Minibinder mutations against trans-aconitate 2-methyltransferase, one mutant at a time

The target was a trans-aconitate 2-methyltransferase protein from Nitrososphaerota, possibly a single domain of it.
Target sequence: MDKVRKTFDSWAQSGRAELMEVEHGKNVSKFLNTISFDKPFSFLDVGCGNGWVVRNIAKESNCKKAIGIDKSKKMIIQAKKKKDSKKEEFVHTDIESWKYRGKFDFIFSMEALYYSDSIEKALKRIYKLLKPGGQFFLWN
Starting minibinder, the first template: MERISFPPGLEVDIFPDGGIEVRDRDSDSDDPVPVETSLDFEGVLRRERYRYRYDGDVYRLDVASFEDGSWLIILTFLEPN

Computed backbone of the complex, before any changes:
């Protein structure tokens, strides 16, 4: 756990988010292919990094809104620079303190809960952010 | 070993070899009753499915481990109170 956390923090600081995107894109693409996007939907990425998942989801014709949040201001700055759709929104925040009042059909997180001060609080927030019929995906 | 505690009291342990254990800390009699079904993903080593209530709402938890050492948890909001 400590080695993995230190490595991930180093990657975020060094801009290795692009390398993570390349290395994980195959697995994430395979996962995303299992999700039915045949109805209008909203999407949240918790720990979005440079926004690559959000950017890909926003290309779906039924996507109404795709929001990425991240504790790293540096990552959010990169995500905003890479934004290519008005469906995309990026917020520098953490899930526990985010005062968003809406709900989502899909919530995604890759490794971001490792950096939460309280995983229990983060999960309780996620329960409140899910629509009925909605799904949360935690990938590590 | 990864441990994720889902309110209301499900503990999910995922081991380096892909083993999965799910326990309900609040059960005074037994383990949660898994609902048998499979995640149909290429490369799945193990998978478990559990149905439970939290705050009156009904949820489903799917836990899968993969041959490459990754894992996926899916929380589905099945039915509101």
């Amino acid at each position: 756990m400590d080695k993995v956390r230190k490595t991930f923090d180093s990657w975020a600081q060094s801009g290795r988010a692009e390398l993570m995107e390349v290395e994980h894109g195959k697995n994430v693409s395979k996962f995303l292919n299992t999700i039915s996007f045949d109805k209008p939907f909203s999407f949240l990425d918790v720990g979005c990094g440079n926004g690559w998942v959000v950017r890909n989801i926003a290309k779906e014709s039924n996507c109404k809104k795709a929001i990425g949040i991240d504790k790293s201001k540096k990552m959010i700055i990169q995500a905003k620079k890479k934004k290519d759709s008005k469906k995309e929104e990026f917020v520098h925040t953490d899930i526990e303190s985010w005062k968003y009042r809406g709900k989502f059909d899909f919530i995604f997180s890759m490794e971001a809960l490792y950096y939460s001060d309280s995983i229990e609080k983060a999960l309780k927030r996620i329960y409140k952010l899910l629509k009925p019929g909605g799904q949360f995906f935690l990938w590590n | 070993m990864e441990r994720i505690s889902f309110p209301p009291g499900l503990e999910v342990d995922i081991f380096p070899d892909g083993g999965i254990e799910v326990r309900d800390r609040d059960s005074d009699s037994d383990d949660p009753v898994p609902v048998e079904t499979s995640l149909d993903f290429e490369g799945v080593l193990r998978r478990e499915r559990y149905r439970y209530r939290y705050d009156g709402d009904v949820y489903r938890l799917d836990v899968a481990s993969f041959e490459d050492g990754s894992w996926l948890i899916i929380l589905t909001f099945l039915e509101p109170n």
Every structure and every effect below was predicted by computer and judged at the modelled binding interface; nothing was measured in a lab.

The first mutant carried P7L, I73W and I74F. The combination was evaluated for its effect on binding to the target, and the predicted call was strongly unfavorable, so the template stayed as it was. Binder P7, in a loop, had packed on target L123, K124 and Y127 and made a backbone H-bond to Y127; L7 only brushed Y127. On the binder's sixth strand, W73 kept the backbone pairing with target L138 and added packing on F136 and L138, while F74 reached F31 as well as F137. The lost P7 contacts may have cost more than the bigger side chains gained, but the three mutations can't be separated.

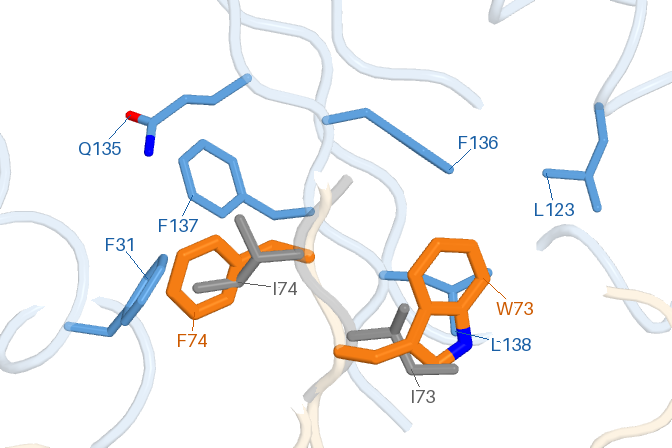
P7L mutant close-up showing I73W and I74F, with the old side chains in gray, the new ones in orange and target residues F31, L123, Q135, F136, F137 and L138 in blue. These views use one predicted model apiece and draw its polar contacts as dashes; the text counts only contacts that most of the models share.

Next came S5K with D68Q. In terms of binding the target, this pair presumably made the binder about on par with the template, which was kept. S5, on the first strand, had grazed target L123, and K5 grazed E120 too. D68, in a loop, had lightly touched N27; Q68 packed on H24 instead and made a backbone H-bond to it. Lysine's positive charge suits E120, but the contact was probably too slight to matter.

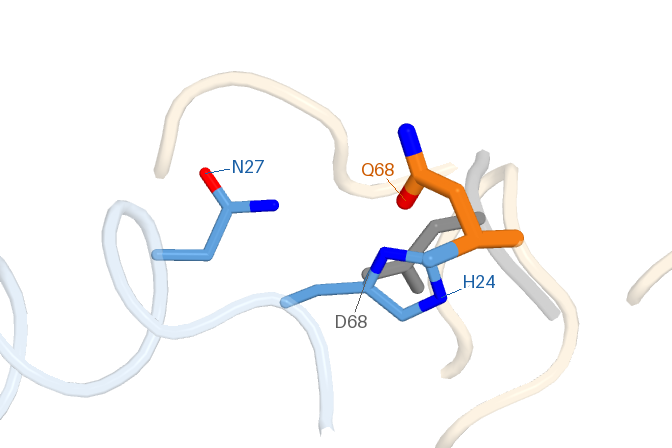
Close-up of D68Q, with the old binder laid onto the new pose and target residues H24 and N27 drawn.

Another mutant combined Y52W and I74R. The way I see it, this was a predicted loss for binding, and the template was retained. Y52, on the fourth strand, had H-bonded to target Y127, whereas W52 packed on it. I74 had packed on F137, and R74 still did. My guess is that a charged arginine was less at home than isoleucine against that greasy aromatic residue, though W52 may have contributed.

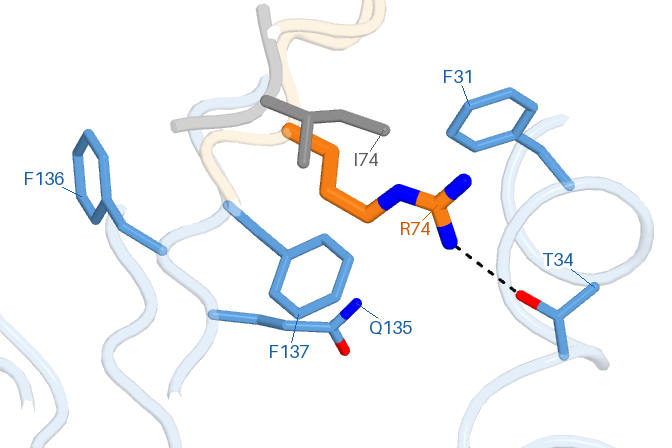
Close-up of I74R, with target residues F31, T34, Q135, F136 and F137 drawn.

E42I was then paired with W71Y. The binder bearing both was expected to stick to the target about as well as the template, so nothing was carried forward. I42, in a loop, swapped a faint touch on target K30 for packing on N27 and W139. W71 had packed on L138 and N140 and paired with N140 through the backbone. Y71 kept that pairing and the packing on N140, lost L138, and added an H-bond to N140. Tyrosine's polar group may have made up for its smaller ring system.

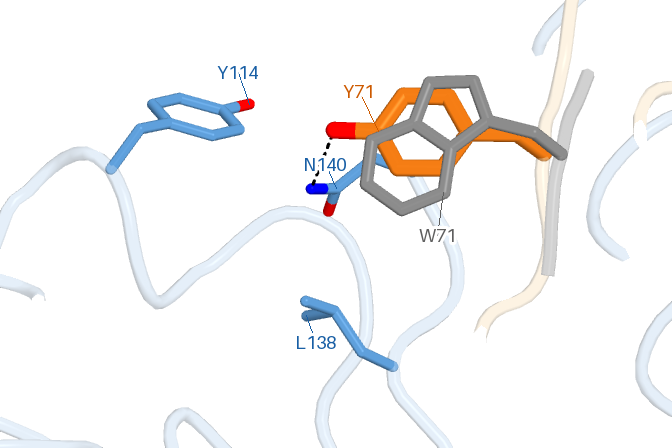
Close-up of W71Y, with target residues Y114, L138 and N140 drawn.

F6L, E42D and F77M were tested together. The trio was evaluated for its effect on binding to the target, and the predicted call was neutral; the template stood. F6 had packed on target L123, while L6 merely grazed L123 and Y127. D42 had no steady contact. F77 had packed on L130, K131 and P132 while pairing with G133 and G134 through the backbone; M77 lost only K131. Methionine is also greasy, which plausibly helped it hold the rest of that patch.

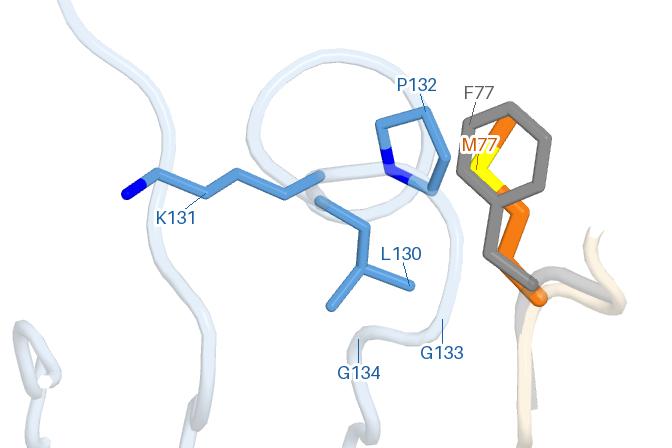
Close-up of F77M, with target residues L130, K131, P132, G133 and G134 drawn.

The next mutant had S5Y and E42Y. In terms of binding the target, it was presumably about on par with the template, which remained in use. Y5 packed on target E120, where S5 had only grazed L123. Y42 lightly touched N27, K30 and F31, where E42 had touched K30 alone. Tyrosine is much larger than either original residue, but the extra reach seems to have bought little.

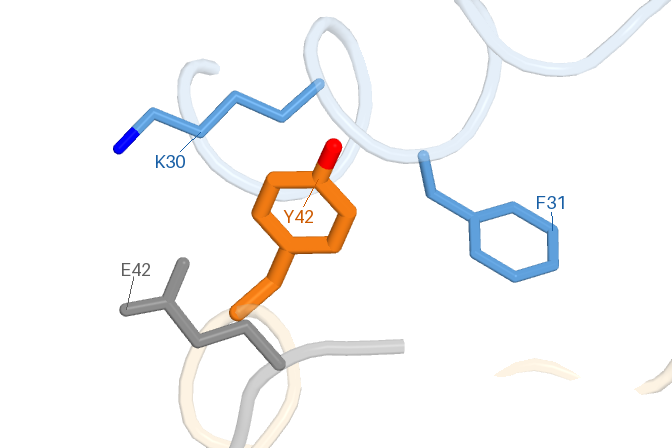
Close-up of E42Y, with target residues K30 and F31 drawn.

V44M and F77Y followed. The way I see it, this was a predicted gain for binding, and both mutations were carried into a new template. Residue 44, in a loop, had no steady target contact before or after. Y77 kept everything F77 had: packing on target L130, K131 and P132, plus the backbone pairing with G133 and G134. Elsewhere, P7 began to pack on E120. These contacts don't really explain the improvement, and neither mutation can claim it alone.

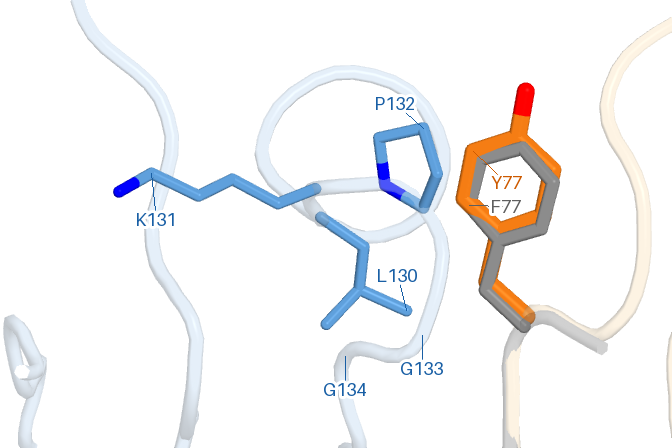
Close-up of F77Y, with target residues L130, K131, P132, G133 and G134 drawn.

On the new template, R25K was combined with L75F. The binder bearing both was expected to stick to the target worse than the template, so neither was kept. K25, in a loop, preserved R25's salt bridge with target E120. F75 preserved L75's packing on Y127, L130 and F136 and its backbone pairing with F136. The losses were elsewhere: P7 gave up its packing on E120 and its backbone H-bond to Y127, and Y52 gave up its H-bond to Y127. Phenylalanine is bulkier than leucine and may have disturbed these neighbors.

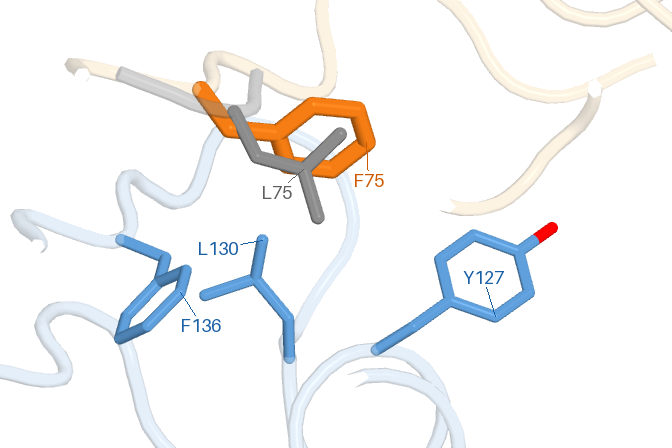
Close-up of L75F, with target residues Y127, L130 and F136 drawn.

Y52R and Y54R changed two residues on the fourth strand. The pair was evaluated for its effect on binding to the target, and the predicted call was strongly unfavorable; the template was unchanged. Y52 had H-bonded to target Y127 and Y54 had packed on it. Neither arginine held a steady contact, and the whole binder shifted in the model. Swapping two aromatic rings for two positive charges probably removed much of what held this side against Y127.

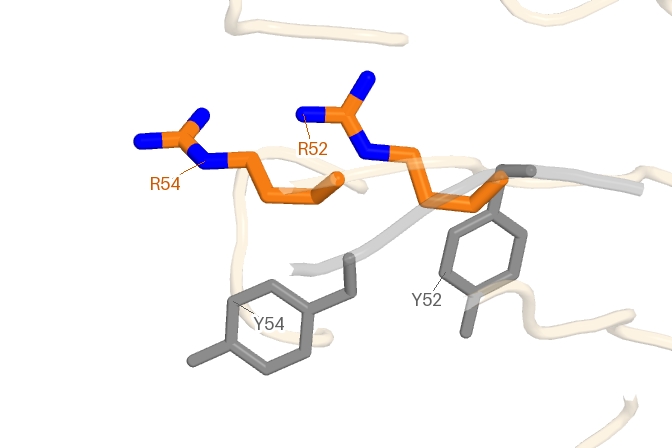
Close-up of Y54R and Y52R, with the old binder laid onto the new pose and no target residue close enough to be drawn.

E42M and W71F came next. In terms of binding the target, they presumably left the binder about on par with the template, and they were not adopted. M42 only skimmed target K30 and T34. F71 lost W71's packing on L138 but still packed on N140 and paired with it through the backbone. F66 gained packing on W139, and I74 on F31. Phenylalanine keeps an aromatic ring at position 71, which may be enough there.

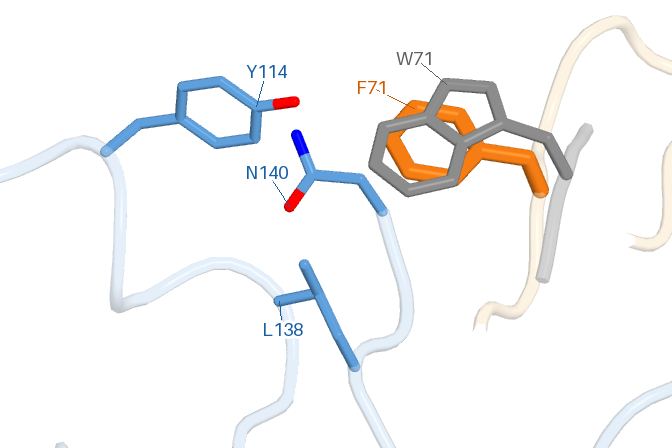
Close-up of W71F, with target residues Y114, L138 and N140 drawn.

W71L was then joined by T76Q. The way I see it, this was a large predicted loss for binding, and the template stayed. L71 kept the packing on, and backbone pairing with, target N140 but lost L138. Q76 still packed on Q135 but no longer made T76's H-bond to it, and L75 lost its packing on L130. Leucine has no aromatic ring, which may have hurt at position 71, but T76Q could share the blame.

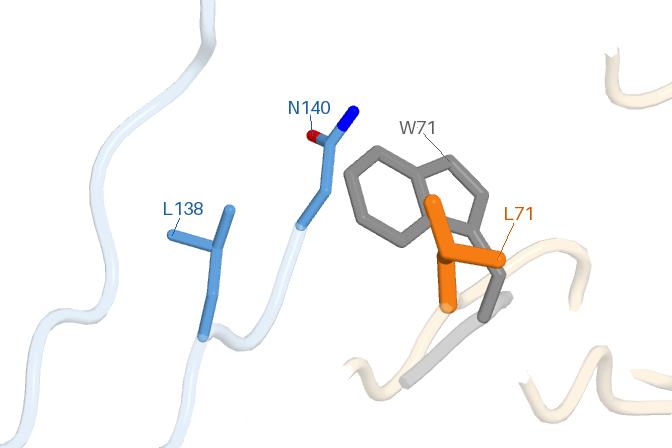
Close-up of W71L, with target residues L138 and N140 drawn.

F6H, D68F and I73V made up another mutant. The binder bearing them was expected to stick to the target worse than the template, which was therefore kept. H6 lost F6's packing on target L123 and made a backbone H-bond to Y127. F68 lost D68's faint touch on N27, and V73 kept the backbone pairing with L138. P7 also lost its packing on E120, L123 and K124. Histidine is more polar than phenylalanine, so it was probably a poorer partner for L123.

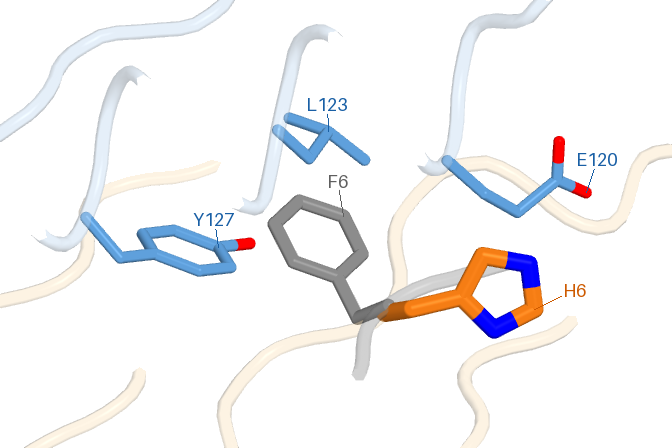
Close-up of F6H, with target residues E120, L123 and Y127 drawn.

Y59H and L72F were tried together. The pair was evaluated for its effect on binding to the target, and the predicted call was unfavorable; the template held its place. H59, on the fifth strand, still packed on target Y127. L72 had packed on F31 and W139, but F72 reached only W139. L75 also lost L130, and P80 lost P132. The larger phenylalanine may have fitted less well than leucine between F31 and W139.

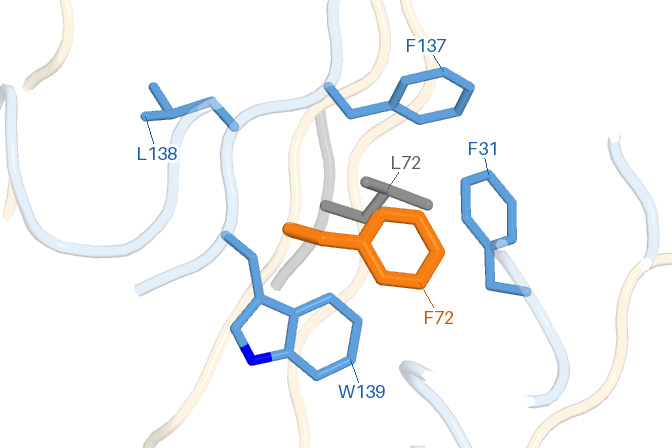
Close-up of L72F, with target residues F31, F137, L138 and W139 drawn.

I73K and L75G came as a pair. In terms of binding the target, they presumably made the binder far inferior to the template, so both were dropped. K73 kept the backbone pairing with target L138 and packed on it as well. G75 kept the pairing with F136 but lost all of L75's packing on Y127, L130 and F136. Glycine has no side chain to fill that greasy spot, a likely part of the damage. P7 also lost E120, L123 and K124.

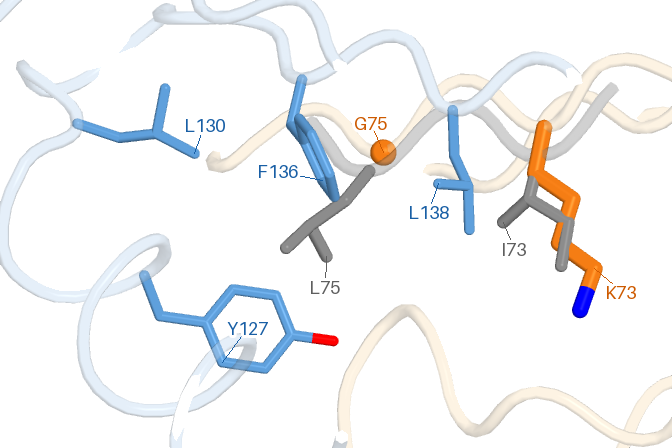
Close-up of L75G and I73K, with target residues Y127, L130, F136 and L138 drawn.

F41K, Y52F and Y77P followed. The way I see it, this was a predicted loss for binding, and the template was left alone. K41, in a loop, lost F41's packing on target F31 and T34. F52 packed on Y127 in place of Y52's H-bond. P77 kept only L130, losing K131, P132 and the backbone pairing with G133 and G134. Proline lacks the backbone N-H that strand pairing commonly uses, so it was a likely culprit, though not an isolated one.

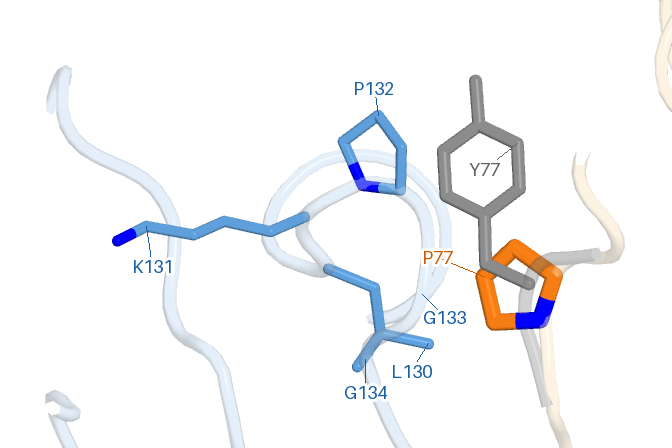
Close-up of Y77P, with target residues L130, K131, P132, G133 and G134 drawn.

W71Y returned, now with T76L and Y77Q. The binder bearing all three was expected to stick to the target worse than the template, which was retained. Y71 again H-bonded to target N140 and lost L138. L76 packed on Q135 without T76's H-bond. Q77 kept the backbone pairing with G133 and G134 but packed only on P132. W71Y had looked harmless alongside E42I, so suspicion falls on the other two; glutamine is more polar than tyrosine and has no ring to lay on L130.

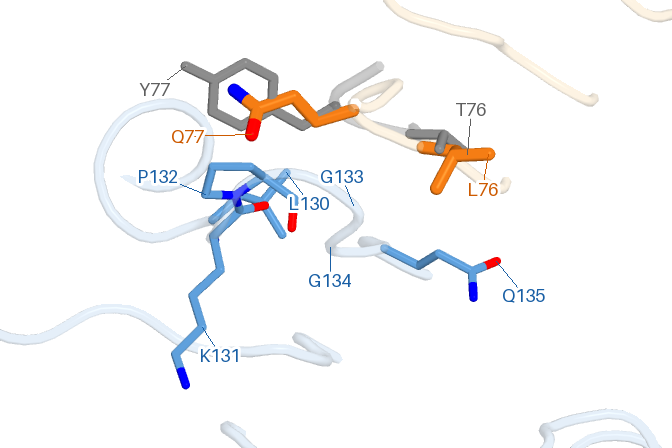
Close-up of Y77Q and T76L, with target residues L130, K131, P132, G133, G134 and Q135 drawn.

S5T, P32L and Y52F made the next mutant. The trio was evaluated for its effect on binding to the target, and the predicted call was favorable, so all three entered the template. T5 barely touched target L123, and L32, in a loop, had no steady contact, just like P32. F52 replaced Y52's H-bond to Y127 with packing on it. F41 also gained K30, and L72 gained F137. Ring packing on Y127 may have been worth more than the H-bond, but the gain belongs to the trio.

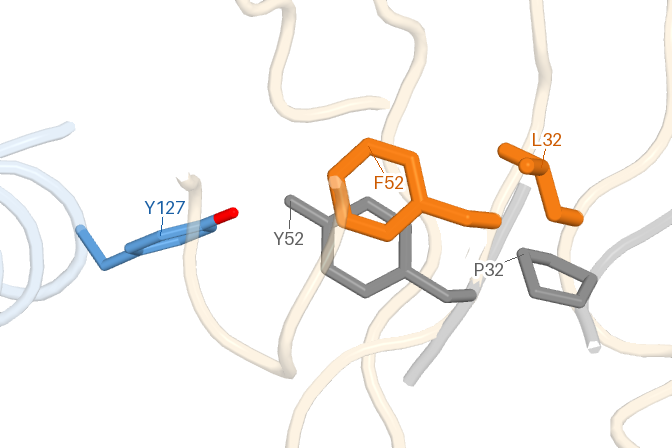
Close-up of Y52F and P32L, with target residue Y127 drawn.

D30N, D31Q and E42P were all loop mutations. In terms of binding the target, they presumably kept the binder about on par with the template, and they were not carried forward. Residues 30 and 31 had no steady target contact before or after, and P42 lost E42's faint touches on N27 and K30. S70 gained an H-bond to the backbone of V28, while L72 lost its packing on W139. Removing two or three negative charges this far from firm contact probably changed little.

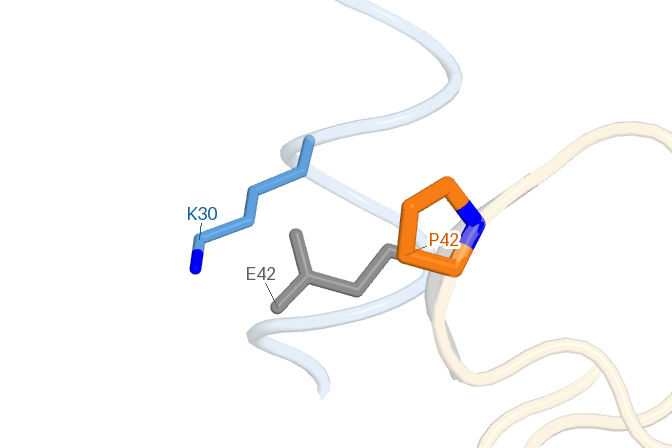
Close-up of E42P, with target residue K30 drawn.

The overall best was therefore the template carrying V44M, F77Y, S5T, P32L and Y52F, predicted to bind better than the starting design.
Final sequence: MERITFPPGLEVDIFPDGGIEVRDRDSDSDDLVPVETSLDFEGMLRRERYRFRYDGDVYRLDVASFEDGSWLIILTYLEPN

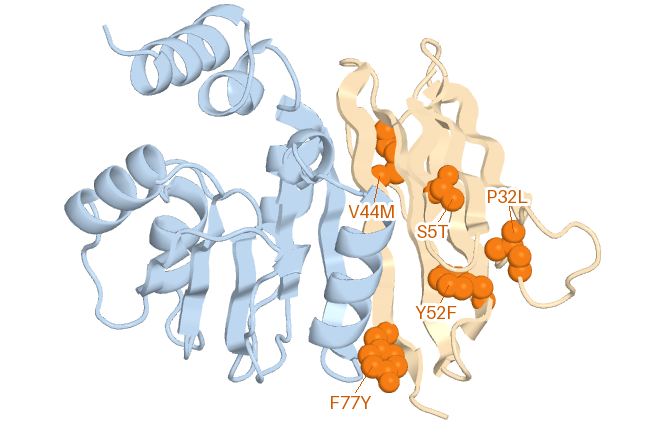
The whole final complex, with the target in pale blue, the binder in pale orange and the side chains that differ from the start as orange spheres.

So what does this target want? The predictions favor a binder strand, residues 71 to 77, paired through its backbone with the target strand from G133 to N140. Its side chains should be mostly greasy: L72 against F31, F137 and W139, I74 against F137, and L75 against Y127, L130 and F136. Position 71 seems to want an aromatic ring, since W, Y and F all appeared in mutants that held level, while L appeared in a heavy loss. At 77, Y looks best, and F or M serviceable; P and Q each came with a loss. T76, with its H-bond to Q135, is worth keeping, as both replacements sat in losing mutants.

Around Y127, the predictions favor aromatic rings at 52, 54 and 59, and P7 in its loop. F6 belongs against L123, where L was tolerated but H was not favored. Avoid arginine at 52, 54 or 74, and glycine at 75. Extra bulk at 72, 73 or 75 didn't pay either, though always in company with other mutations. Position 42 is forgiving: I, D, Y, M and P all came out about even, so it is a poor place to look for large gains.